Mutating a minibinder against a Synergistales cell division protein

The target is a cell division protein from Synergistales, possibly a single domain of it.

Target sequence: MKNPGSDHRAIVLGEQIFVDLWALLGFEGVVCEDPSSVGEILKTLLDGSVSLVVVEEGWFEKVPEFVRNRLSKMQKPVWVAFPGLKSSLG

Starting binder: QAVDKFLEQFLSMPPDEREDFMRRLISAVKRAIRRARRRTGGSEEAPEILEEALEELEKRFEFFEELAEAA

All structures and binding changes here are computed predictions, with nothing measured at the bench.

Trial 1 makes R24M and E48D in the starting binder, our baseline. This variant should bind far less avidly. Binder R24 grazes target P83 and S87, while M24 rests against P83. The shorter D48 gives up a faint contact with target H8. Elsewhere, binder L7 leaves target L24, and binder F21 leaves P83. Those lost hydrophobic contacts may matter, but neither mutation can be singled out. The baseline stays.

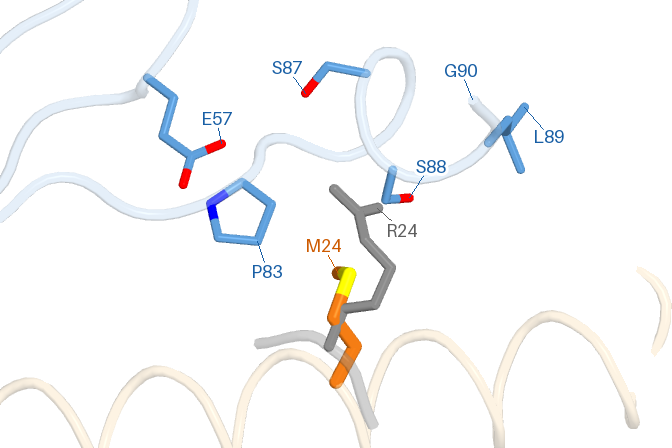
R24M near target P83 and S87, with the old side chain gray, the new one orange and target residues blue. Dashes in these pictures mark polar contacts in a single prediction; the discussion ignores those that don't recur across predictions.

Trial 2 applies A32I and E52D, and binding is presumably much reduced. Binder A32, in helix 2, lies against target strand residues V80 and F82, whereas E52 has no consistent contact. The variant cannot be placed reliably on the target, so its contacts are unknown. A branched isoleucine may be too large for the space alanine occupies. Both mutations are dropped.

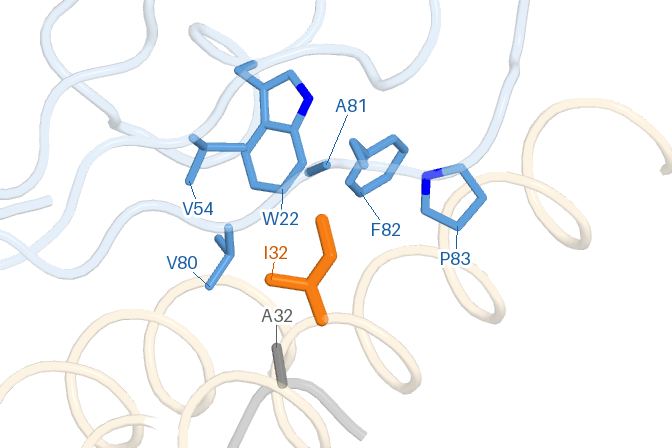
A32I beside target V80 and F82.

Trial 3 pairs F21I with A46M. Predicted affinity falls sharply. In the baseline, the binder's F21 ring covers target loop residues P83, G84 and L85, and binder A46 meets target V78. No dependable binding mode emerges for the variant. Losing the flat ring or crowding the alanine site could each be responsible, and neither mutation is kept.

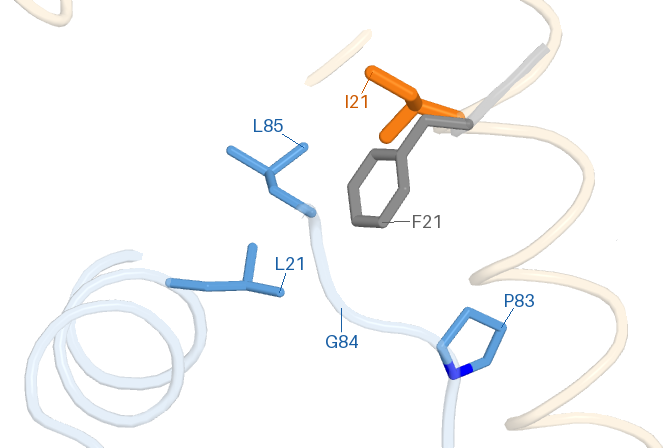
F21I with target L21, P83, G84 and L85, the variant overlaid on the earlier design's pose.

Trial 4 introduces F6Y and L25E. This binder should hold the target far less avidly than the baseline. Binder F6 touches target D20, L21, L24 and L85, of which Y6 retains only L24. Binder L25 sits against target L21 and F82, but E25 finds no lasting partner, and binder L50 also loses F82. Both mutations bring polar groups to a largely hydrophobic surface, which plausibly disfavors their burial. The baseline is unchanged.

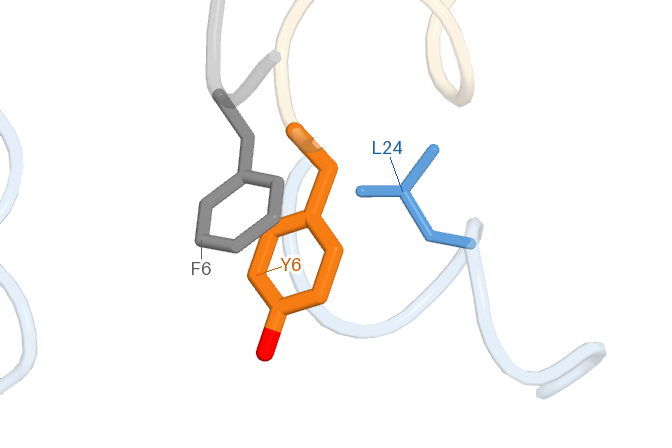
F6Y near target L24, with the old binder overlaid on the new pose.

Trial 5 applies M13L and L25M, and binding is presumably enhanced. Binder M25 trades target L21 for W22 and P83 while keeping F82. Methionine is flexible and hydrophobic, so it may fit between these rings better than leucine does. In the binder's loop, L13 only brushes target L85, which M13 contacts more fully. Target L24 exchanges binder F6 and L7 for F64. The contacts point toward position 25, though it is not tested alone. Both mutations enter the baseline.

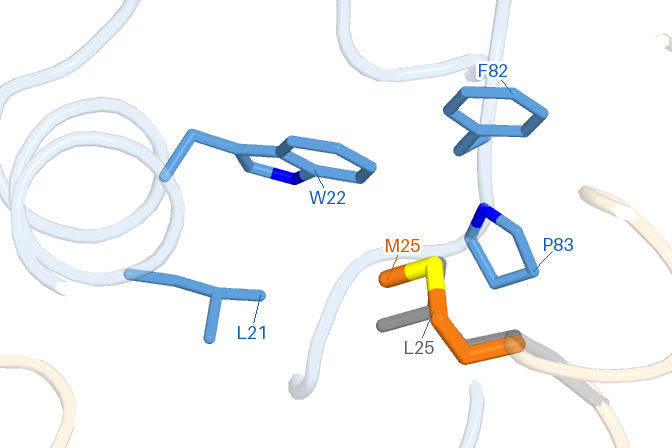
L25M among target L21, W22, F82 and P83.

Trial 6 combines V3E and A28R. The variant's predicted affinity decreases. Binder position 3 has no regular contact with either side chain. R28 keeps the alanine's contacts with target F82 and P83, and adds a salt bridge to target E57 and a hydrogen bond to the target's A81 backbone. Binder F6, however, loses target I17. The cost of confining a long, charged side chain may outweigh the new bonds. Neither mutation is retained.

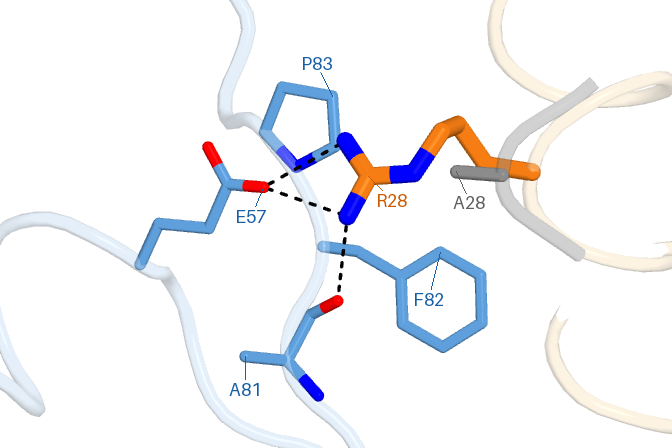
A28R with target E57, A81, F82 and P83.

Trial 7 makes R24N and A53L. The resulting binder should bind much less avidly. Binder R24 now touches target P83 and S88, and the shorter N24 reaches only P83. Binder L53 extends the alanine's contact with target F27 to W22 and L25. Helix 1 also rearranges, with binder K5 losing its backbone hydrogen bond to target D20. The leucine may act as a wedge, or the arginine may be missed. We keep the baseline.

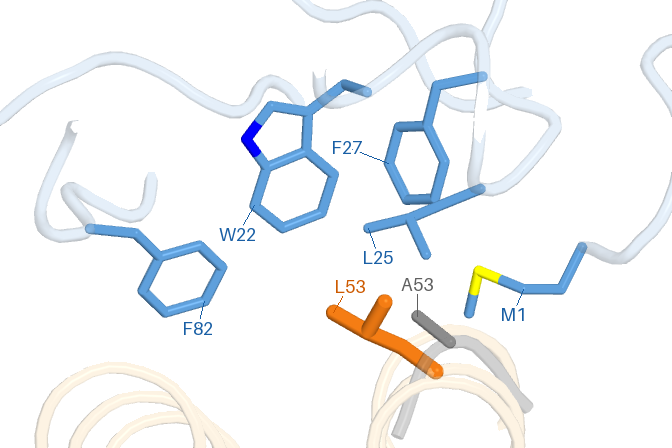
A53L facing target W22, L25 and F27.

Trial 8 applies D4E and R60Q, and binding is presumably maintained. Binder D4 lies near the like-charged target D20, whereas E4 is clear of the target. Binder R60 hydrogen-bonds to the backbone of target L24, while Q60 simply leans on that residue. Binder K5 loses its bond to D20. Relief of repulsion may offset the lost bonds, or these contacts may count for little. With no clear gain, the baseline stands.

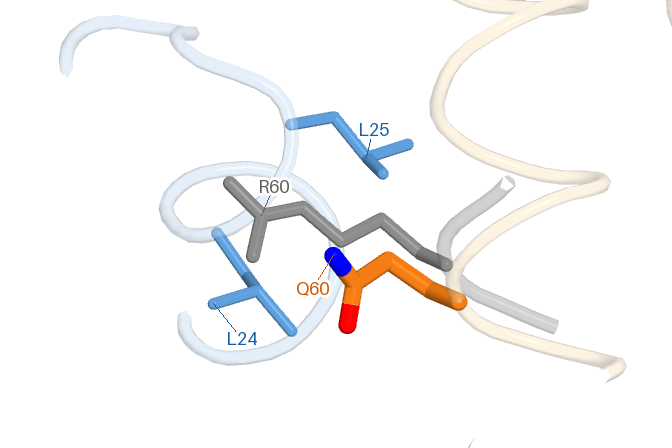
R60Q next to target L24 and L25.

Trial 9 tests D4A with A28R. Predicted affinity declines. Binder A4 removes the like-charge pairing with target D20, and R28 again bridges to target E57 while touching F82 and P83. Binder R24 loses P83, and K5 loses its bond to D20. Since both D20 changes also occur in trial 8 without a net penalty, R28 is the likelier cause. The pair is discarded.

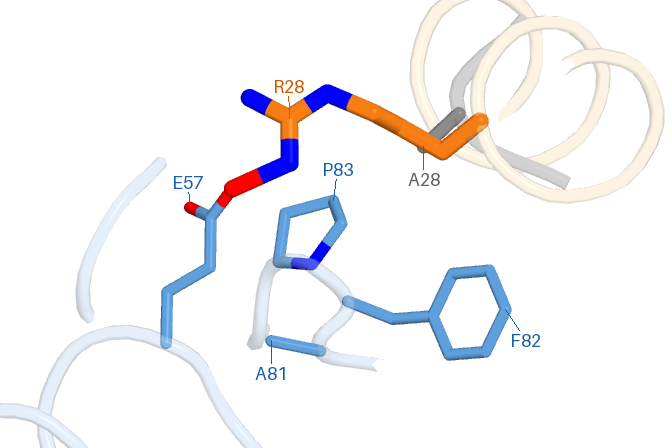
A28R alongside target E57, F82 and P83.

Trial 10 brings together F6Y and R24H. This variant should bind far less avidly than the baseline. Binder Y6 keeps target I17, L21 and L85 but lets go of D20, as do binder D4 and K5. Binder H24 keeps target P83 without reaching S88. The tyrosine hydroxyl may suit this hydrophobic patch poorly, and histidine lacks arginine's length and dependable charge. Both positions have featured in earlier large losses, so the cause remains ambiguous. Neither mutation carries forward.

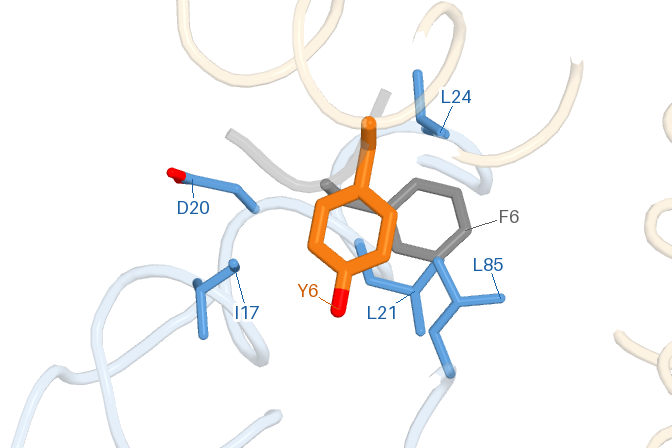
F6Y among target I17, D20, L21, L24 and L85.

Trial 11 applies F21L and R60G, and binding is presumably greatly reduced. In the baseline, binder F21 spans target P83, G84, L85 and S88, and R60 bonds to the backbone of target L24. The variant's placement is too uncertain to interpret. Together with trial 3, this suggests that an aliphatic side chain cannot stand in for the ring, although glycine could also destabilize helix 3. The baseline remains.

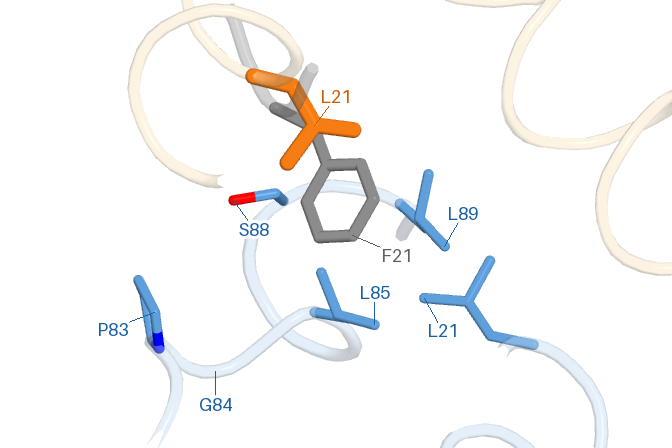
F21L by target P83, G84, L85 and S88.

Trial 12 combines A32I and E56Y. Computed affinity drops steeply. Binder A32 touches target F82 in the baseline, and binder E56 lies against target L25. As in trial 2, no trustworthy complex is obtained. The same result with a different partner mutation strengthens the suspicion that position 32 has little room. Both mutations are set aside.

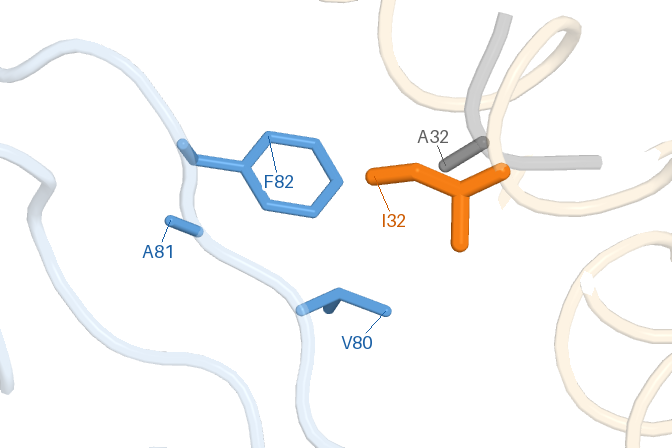
A32I opposite target V80, A81 and F82.

Trial 13 makes L13I and V29T. The binder should attach far less avidly with this pair. Binder I13 skims target L85 just as L13 does, and T29 meets target F82 as V29 does. Binder D4 and K5 lose target D20, but that also happens harmlessly in trial 8. The contacts do not explain so large a loss. One possibility is that threonine's hydroxyl is costly to bury beside an aromatic ring. The baseline is retained.

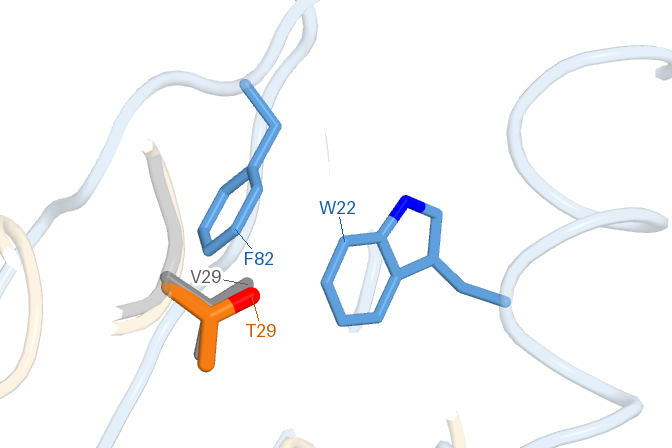
V29T near target W22 and F82.

Trial 14 applies E17D and L57F, and binding is presumably reduced. Binder E17 lightly touches target S88 and L89, which D17 no longer does. Binder F57 keeps target L25 and adds W22. Meanwhile, binder F6 moves from target I17 to L24, and binder R24 loses P83. The bulkier ring may shift the binder enough to cost more than it gains. Neither mutation is adopted.

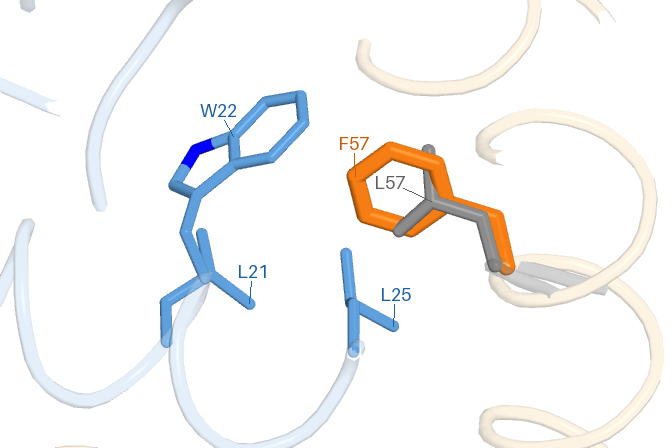
L57F with target L21, W22 and L25.

Trial 15 pairs K5R with A28R. The variant's modelled affinity decreases. Binder R5 keeps target Q16, loses I17, and replaces the lysine's backbone hydrogen bond to target D20 with a salt bridge. R28 once more pairs with target E57. A28R has now accompanied a loss with three different partners, suggesting that its salt bridge does not repay the added bulk and charge beside target F82 and P83. The baseline holds.

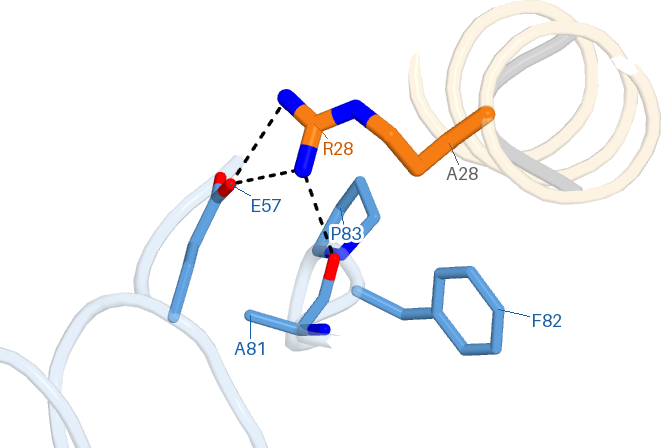
A28R in relation to target E57, F82 and P83.

Trial 16 introduces A36L and I49M. This binder should bind more avidly than the baseline. Binder A36 has no persistent contact, whereas L36 reaches target V78. Binder M49 keeps the isoleucine's contacts with target H8, A10 and L52 and adds R9 and S51. Nearby, binder A46 moves from V78 to L52, E45 hydrogen-bonds to H8, and V29 gains target W22. Binder R60 loses its hydrogen bond to target L24, and F64 loses that residue too. Fuller coverage of the target's strands probably explains the gain, with either mutation or both contributing. Both are kept.

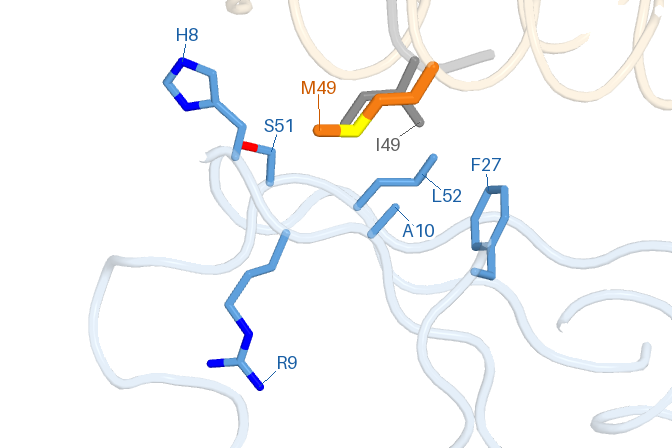
I49M against target H8, R9, A10, S51 and L52.

The best design overall carries M13L, L25M, A36L and I49M. Its modelled interface is confident, and it is predicted to bind far better than the starting binder.

Final binder: QAVDKFLEQFLSLPPDEREDFMRRMISAVKRAIRRLRRRTGGSEEAPEMLEEALEELEKRFEFFEELAEAA

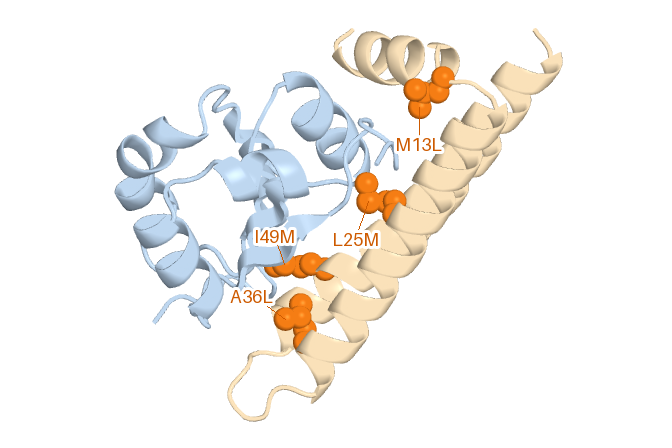
The final complex, with the target pale blue, the binder pale orange and side chains that differ from the start as orange spheres.

For this target, the predictions favor a closely fitted, mostly hydrophobic interface. Target F82 is central, surrounded by binder M25, A28, V29, A32 and L50. The favored pattern is a flexible nonpolar side chain at 25, alanines at 28 and 32, and a nonpolar residue at 29. Phenylalanine is favored at binder 21, over target P83 to L85, and at binder 6, against target I17, L21 and L85. Arginine is preferred at binder 24, since every replacement accompanies a large predicted loss, although the contacts do not show why.

Along the target's strands, the predictions favor longer nonpolar side chains at binder 36 and 49, reaching V78 and the patch around A10 and L52. Binder A53 and L57 appear large enough already beside target L25, while the conservative changes at binder 4 and 60 are tolerated together.

The predictions argue against extra bulk at binder 28, 32 and 53, removal of the ring at 21, and added polar groups at 6, 25 and 29. A new salt bridge or a wider set of contacts does not by itself improve predicted binding. Because every trial changes two residues, each preference for an individual position remains an inference.